The target is DRN28_04125, an archaeal protein of the UPF0235 family, and the stretch used here may be only one of its domains. The binder is a nanobody, a single antibody domain that reaches its target mainly through three loops, CDR1, CDR2 and CDR3. In both chains, residues are numbered straight along the sequence shown, not by an antibody scheme.

Target sequence: MGRVEVVVKPSGKRSAVTGYDPWRGAFRVEVRAPPVKGRANSEVEEILAELLLVRRASVRVVGGATSRHKVVEVEGLSDEEISSRLKRACGEY

Starting nanobody: QVQLVETGGGLVQPGGSLRLSCTASGFDVSDNTMTWYRQAPGKQRELVAVIGFPGGSTNYTDSVRGRFTISRDNTKNMVYLQMNSLKPEDTAVYYCNVAVSGSWGQGTQVTVSS

Computed backbone of the complex, before any changes:
Amino acid sequence: MGRVEVVVKPSGKRSAVTGYDPWRGAFRVEVRAPPVKGRANSEVEEILAELLLVRRASVRVVGGATSRHKVVEVEGLSDEEISSRLKRACGEY
Amino acid sequence: QVQLVETGGGLVQPGGSLRLSCTASGFDVSDNTMTWYRQAPGKQRELVAVIGFPGGSTNYTDSVRGRFTISRDNTKNMVYLQMNSLKPEDTAVYYCNVAVSGSWGQGTQVTVSS
Repeated sequence: MGRVEVVVKPSGKRSAVTGYDPWRGAFRVEVRAPPVKGRANSEVEEILAELLLVRRASVRVVGGATSRHKVVEVEGLSDEEISSRLKRACGEY
Repeated sequence: QVQLVETGGGLVQPGGSLRLSCTASGFDVSDNTMTWYRQAPGKQRELVAVIGFPGGSTNYTDSVRGRFTISRDNTKNMVYLQMNSLKPEDTAVYYCNVAVSGSWGQGTQVTVSS
């Protein structure tokens, strides 16, 4: 069970992990969903599951549900594996 | 209104190749994480390949790595899946997707049989 931090821009034009913010220690994630009723969180979970090649059910926002800065838990991957895969996915080695 | 239409499936012998196409409307494929999923009869839909933000790398489930290639054409707003060295276990309906689209297309059937 690994964790990763993300900073989310809701109501955007894209659904993507767009980069890594070393200042915050978090990946920048843009979602098209509005920040209401867990819709932005659900899109974050889906994007990460797809980029990490894990089942959707393995990914959950566990911290910062109403905040831009979120903690996401991923079943079956370590913190290091999550970070490495996401950095490769957005071109941030 | 997001819409995704898959084409390019067919019947092919083991070892053969097919190229699947996905035509997207209502959003730009270049700005989004795009994926291919597949669903074999009696199985859950599974992720096959993902292409992320421009400048990032692609990724693949282990069973297709080295054989399948996801790509996109931003001028045509299309996503592709080039499938080489096809095996009978690749038989499935293939779907493209963008996160939280709210709808799946009809998919395109790939059948690999001797």

The site on the target combines several kinds of surface. One helix offers the acidic residues Glu43, Glu46 and Glu50, with the greasy Leu51 beside them and Leu53 just beyond. A loop carries the basic Arg14 and then Ser15, leading into a strand that includes Ala16 and Thr18. A second helix, near the end of the chain, contributes Arg88, Ala89 and Cys90.

The starting nanobody covered this surface with all three loops. In CDR1, Asp31 formed a salt bridge with target Arg14, and Thr33 paired backbone to backbone with target Ser15. In CDR2, Val50 sat against target Glu50 and Leu51, while Ser57 bonded to the backbone of target Arg88. In CDR3, Asn97 hydrogen-bonded to target Glu46 and Glu50, and Val100 lay beside target Glu43.

Everything here, structures and binding effects alike, was predicted by computation; nothing was measured. Each edit was made on the current lead, which gave way only to a mutant predicted to bind better.

The first edit was Asn32 to Ala, in CDR1. Asn32 of the binder lay against target Arg14, and its side chain hydrogen-bonded to the backbone of target Ser15. The mutant was predicted to weaken binding strongly, so the starting design remained the current lead. The model could not place the mutant reliably on the target. Alanine has no polar group with which to replace the lost hydrogen bond, which may be the reason.

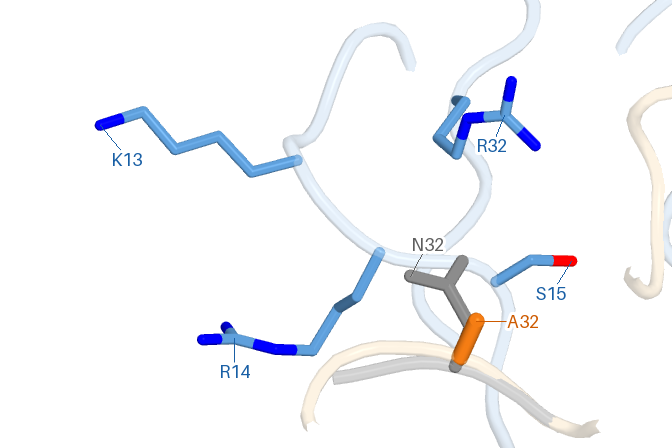
Asn32 to Ala near target Arg14 and Ser15, with the old side chain in gray, the new one in orange and the target in blue; the mutant is laid onto the earlier design's pose. The close-ups each come from a single predicted structure, whose polar contacts are dashed; the text follows the consensus of the predictions, so the two can differ.

Next came Asn59 to Arg, at the far end of CDR2, where the binder's asparagine rested on target Leu53. This edit, too, was predicted to weaken binding by a large margin, and it was dropped. Again no dependable placement emerged. A long, charged side chain is probably a poor partner for a nonpolar leucine.

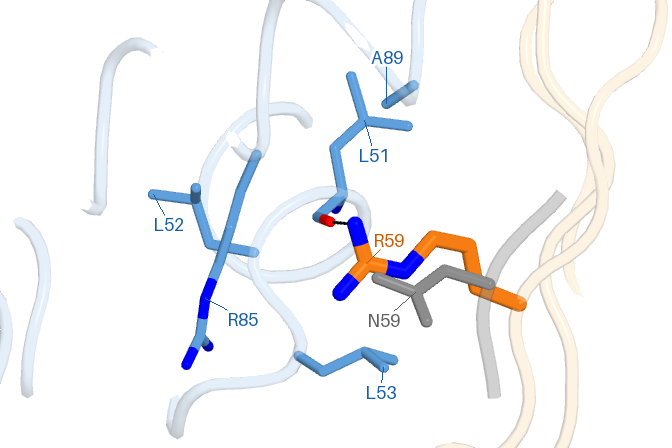
Asn59 to Arg, with target Leu53, Arg85 and Ala89 among the residues drawn.

Asn32 was then changed to Tyr, again in the starting design. The residue being replaced was the one beside target Arg14 that bonded to the backbone of Ser15. Binding was predicted to weaken strongly, and the current lead stood. The mutant's pose could not be trusted, so its contacts cannot be described. Tyrosine can form hydrogen bonds, but it is much larger than asparagine, and size may be what counted against it.

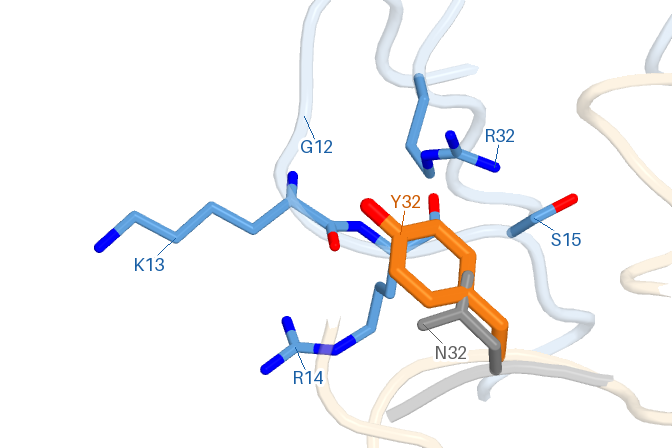
Asn32 to Tyr near target Arg14 and Ser15, with the mutant laid onto the earlier design's pose.

The neighbouring CDR1 residue was edited next: Asp31 to Asn. The binder's aspartate made the salt bridge with target Arg14. Losing it was predicted to weaken binding greatly, and Asp31 was kept. Asn31 made only slight contact with target Arg14, Ser15 and Ala16. Elsewhere, binder Pro54 gained contacts with target Thr18 and Cys90, while Ser57 lost its backbone pairing with target Arg88. The two side chains are close in size, but asparagine has no charge to offer an arginine, which is the likeliest reason.

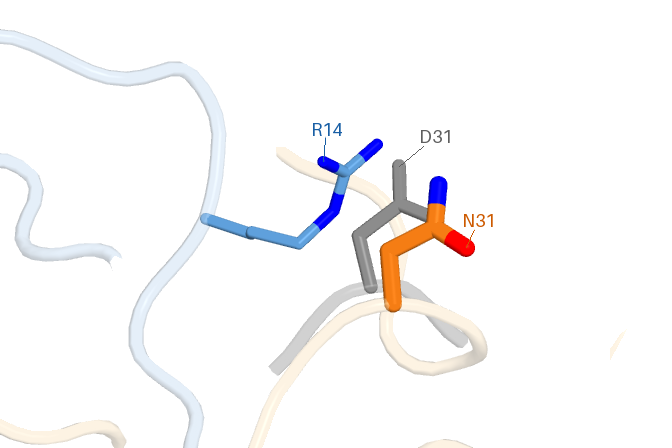
Asp31 to Asn, facing target Arg14.

In CDR2, Ser57 was changed to Ala. Ser57 of the binder held the backbone of target Arg88 in two ways, through its own backbone and through its side chain. The mutant was predicted to weaken binding, though less drastically than the edits before it, and the current lead did not change. Both hydrogen bonds were gone; Ala57 touched target Ala89 instead, and Pro54 picked up target Thr18 and Cys90. Alanine lacks the serine hydroxyl, which probably explains at least part of the loss.

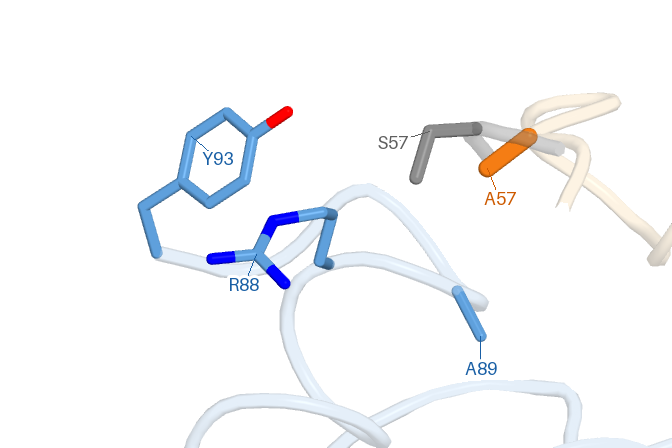
Ser57 to Ala, with target Arg88, Ala89 and Tyr93.

The edit Val98 to Asp moved to CDR3. Val98 of the binder made no lasting contact with the target. Even so, the mutant was predicted to weaken binding severely and was set aside. It had no reliable pose, and the contacts do not explain why. One possibility is that a charged side chain suits the loop's own surroundings less well than a greasy one.

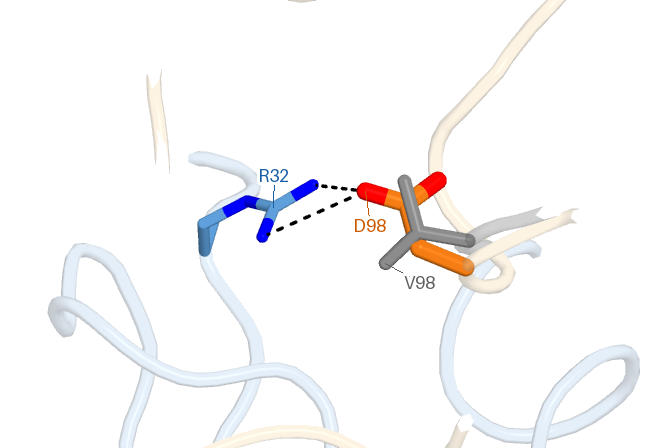
Val98 to Asp, with target Arg32.

Gly56 to Ala followed, in CDR2. The binder's glycine only grazed target residues 88 to 91. With the extra methyl group, binding was predicted to weaken, and Gly56 stayed. Ala56 itself had no lasting contact, but its neighbour Ser57 lost the backbone pairing with target Arg88, shifting onto target Ala89, while Pro54 reached Cys90. Even a small side chain here may disturb how the loop sits.

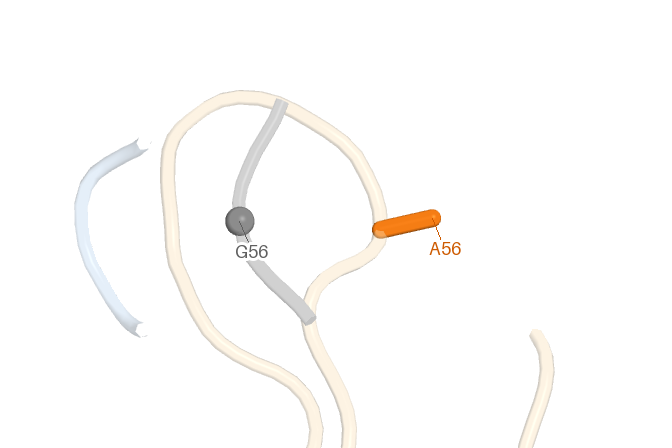
Gly56 to Ala, with the old binder laid onto the new pose; no target residue is close enough to be drawn.

Then Phe53, also in CDR2, was changed to Tyr. The binder's phenylalanine lay against target Thr18. This mutant was predicted to strengthen binding, and it became the current lead, with Tyr53 carried forward. Tyr53 touched target Ala16 as well as Thr18, although binder Tyr37 lost its packing against target Glu50. The edit kept the aromatic ring and added a hydroxyl, which may suit the polar neighbours here, though no hydrogen bond from it was seen.

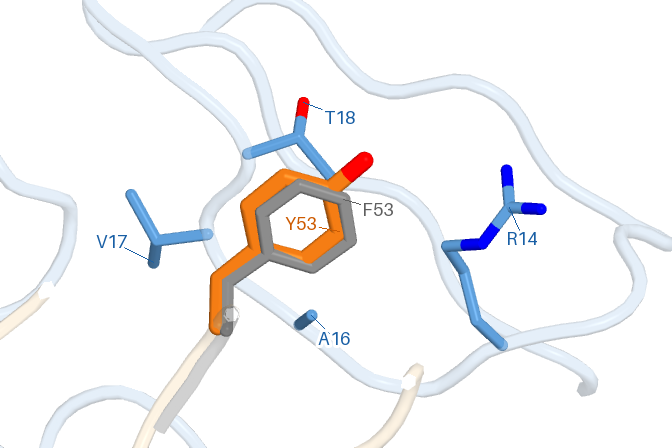
Phe53 to Tyr, with target Arg14, Ala16, Val17 and Thr18.

On this new lead, Asn32 was edited once more, this time to Lys. Asn32 now touched both target Arg14 and Ser15 and still bonded to the Ser15 backbone. The mutant was predicted to weaken binding strongly and was not kept. It had no trustworthy pose. Lysine is longer than asparagine and carries the same positive charge as nearby target Arg14, so repulsion is a reasonable guess.

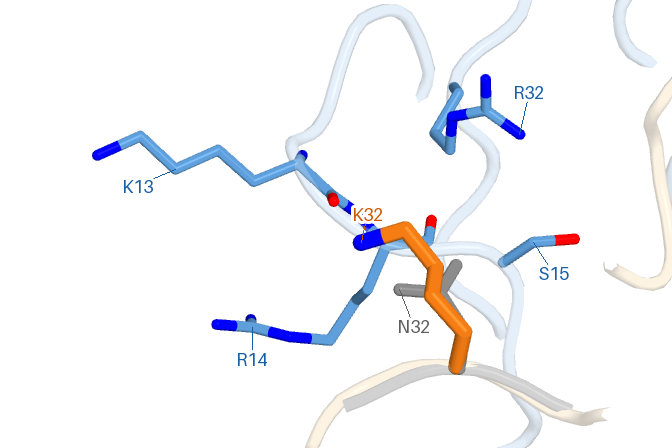
Asn32 to Lys, with target Lys13, Arg14, Ser15 and Arg32, the mutant laid onto the earlier design's pose.

Tyr53 was then changed to Asn, replacing the ring that touched target Ala16 and Thr18. Weaker binding was predicted, and Tyr53 remained. Asn53 reached target Cys90 instead. Binder Asn97 gained a hydrogen bond to target Glu50, but the salt bridge from Asp31 to Arg14 disappeared, as did a hydrogen bond from the backbone of binder Ala99 to target Arg32. Asparagine is polar but smaller and not aromatic, so it probably covers this surface less well.

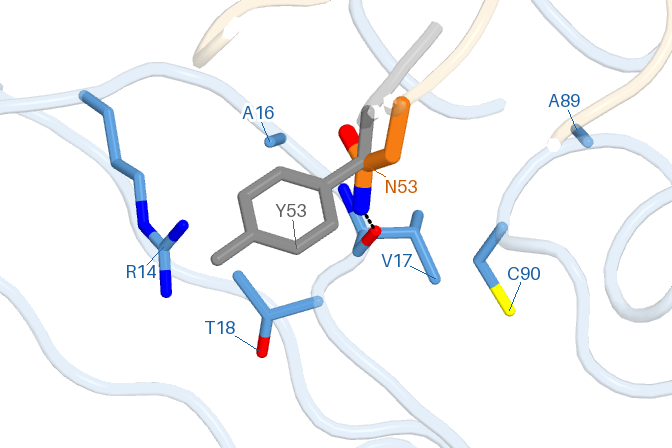
Tyr53 to Asn, with target Ala16, Thr18 and Cys90 among the residues drawn.

In CDR3, Val100 to Ile added a single carbon. The binder's valine lay against target Glu43, while its backbone hydrogen-bonded to target Glu46. Binding was predicted to weaken strongly, and valine was retained. Ile100 touched target Arg32 and Glu43, but the backbone bond to Glu46 was lost, along with the one from Ala99 to Arg32. Gains appeared too: Tyr37 against Glu50, Tyr53 against Arg14, and Asn97 bonded to Glu46. The bulkier side chain may have cost the loop its backbone contacts.

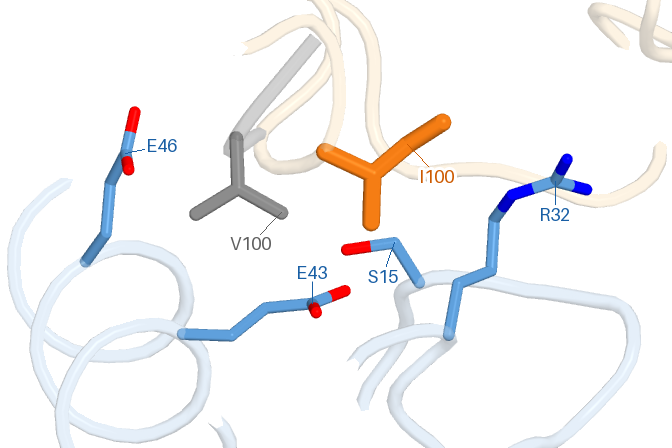
Val100 to Ile, with target Ser15, Arg32, Glu43 and Glu46.

Ser57 was revisited with an edit to Arg, at the position bonded twice to the backbone of target Arg88. The mutant was predicted to weaken binding by a wide margin, leaving the current lead in place. The backbone pairing with Arg88 survived, but the side-chain bond did not; Arg57 reached target Tyr93 instead. Tyr37 and Asn97 gained contacts with target Glu50, and Ala99 lost its bond to Arg32. A large, positive side chain next to target Arg88 seems a poor exchange for a small hydroxyl.

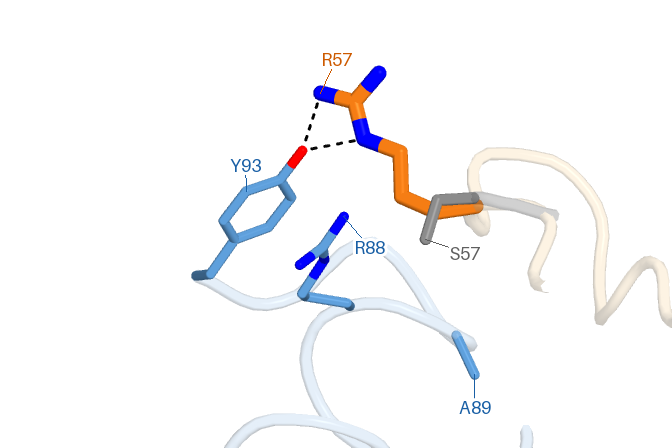
Ser57 to Arg, with target Arg88, Ala89 and Tyr93.

Gly56 was next changed to Leu, a far larger step than the earlier alanine. The glycine still made only glancing contact with target residues 88 to 91. The prediction was a large loss of binding, and Gly56 was kept. Leu56 found no lasting contact on the target. Ser57 again lost its backbone pairing with Arg88, and Ala99 its bond to Arg32, while Tyr53 touched Arg14 and Ser57 touched Ala89. As with alanine, the added bulk is the likely problem.

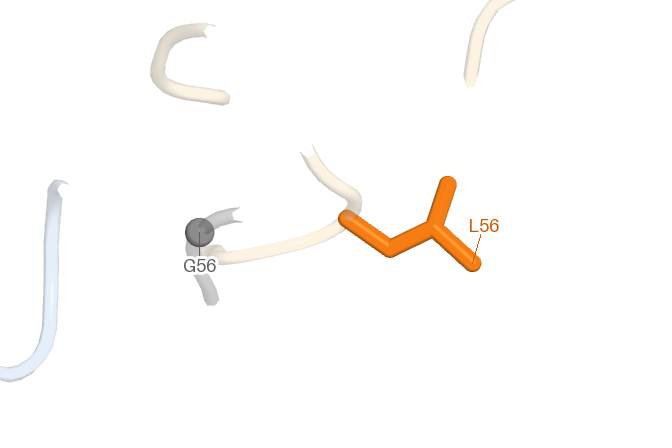
Gly56 to Leu, with the old binder laid onto the new pose; no target residue is close enough to be drawn.

Another edit at position 53 replaced Tyr53 with Arg, giving up the ring beside target Ala16 and Thr18. Binding was predicted to weaken strongly, and Tyr53 stayed in the current lead. The model found no dependable placement. Arginine loses the aromatic ring and brings a positive charge close to target Arg14, either of which could hurt.

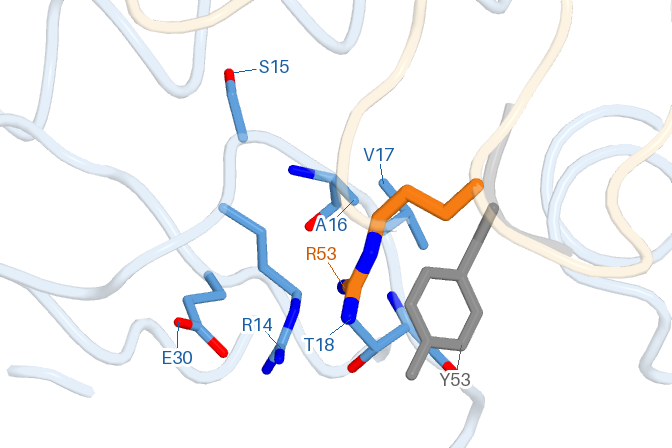
Tyr53 to Arg, with target Arg14, Ala16 and Thr18 among the residues drawn, the mutant laid onto the earlier design's pose.

Gly55 to Leu tested the other glycine of this CDR2 turn, which had only a faint contact with target Gly91. The mutant was predicted to weaken binding greatly, so the glycine was retained. Leu55 did settle against Gly91, and Tyr53, Ser57 and Asn97 gained contacts with target Arg14, Ala89 and Glu46 respectively. Yet the backbone pairing between Ser57 and Arg88 was lost. The new greasy contact apparently did not make up for the side chain's bulk.

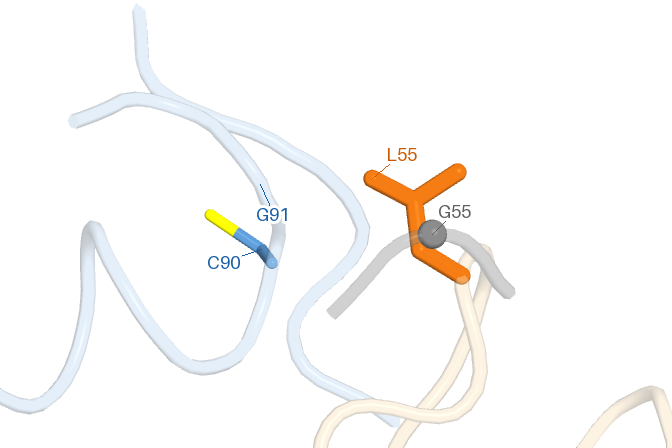
Gly55 to Leu, with target Cys90 and Gly91.

Finally, Val100 was changed to Gly, removing the side chain that lay against target Glu43; the residue's backbone was bonded to target Glu46. The mutant was predicted to strengthen binding and became the current lead. Gly100 kept the backbone bond to Glu46. Asn32 gained a hydrogen bond to target Arg32, and the backbone of Ala99 gained one to target Ser15. A nonpolar side chain had little to offer an acidic glutamate, and removing it may have let the loop settle closer.

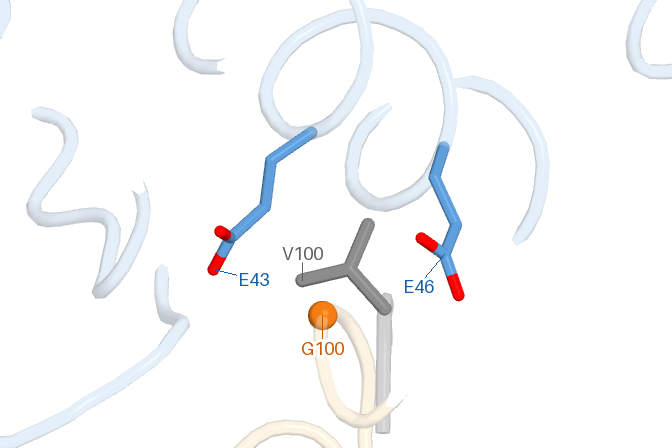
Val100 to Gly, with target Glu43 and Glu46.

That mutant is the overall best. It differs from the start by two edits, Phe53 to Tyr and Val100 to Gly, and is predicted to bind far more strongly than the starting design.

Final nanobody: QVQLVETGGGLVQPGGSLRLSCTASGFDVSDNTMTWYRQAPGKQRELVAVIGYPGGSTNYTDSVRGRFTISRDNTKNMVYLQMNSLKPEDTAVYYCNVAGSGSWGQGTQVTVSS

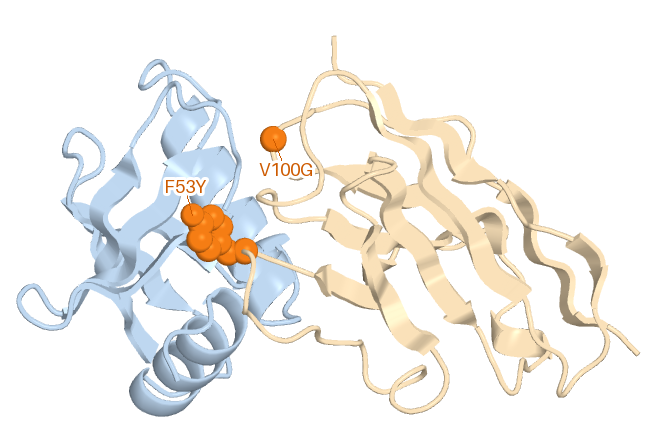
The whole final complex, with the target in pale blue, the binder in pale orange and the two changed side chains, Tyr53 and Gly100, as orange spheres.

Taken together, the predictions favor a binder that matches each patch of this target with a modest, specific side chain. Facing target Arg14, position 31 should be acidic: removing only the charge was predicted to be costly. Beside it, position 32 favors asparagine, small, polar and uncharged, bonded to the backbone of Ser15; alanine, tyrosine and lysine all did much worse.

In CDR2, position 53 favors an aromatic residue over target Thr18, with tyrosine predicted to do better than phenylalanine, and both asparagine and arginine worse than tyrosine. Positions 55 and 56 are best left as glycine, since every side chain tried there coincided with the loss of the pairing between Ser57 and target Arg88. Position 57 itself favors serine, whose hydroxyl neither alanine nor arginine replaced. At position 59, next to target Leu53, asparagine is preferred to arginine.

In CDR3, position 100 seems to work best through its backbone, with as little side chain as possible: glycine was predicted to do better than valine, and isoleucine worse. Val98 is worth keeping, though its one failed edit remains unexplained. Thr33, Thr35, Leu47, Val50 and Ala99 also touch the target in the final model, but they were never varied, so their importance rests on contacts alone.

The clearest thing to avoid is added positive charge. The target's acidic helix might seem to invite it, yet lysine at position 32 and arginine at 53, 57 and 59 were all predicted to weaken binding strongly. Those positions lie near target Arg14, Arg88 or Leu53, not against the glutamates. The broader lesson is to judge a side chain by its immediate neighbours, not by the overall character of the surface.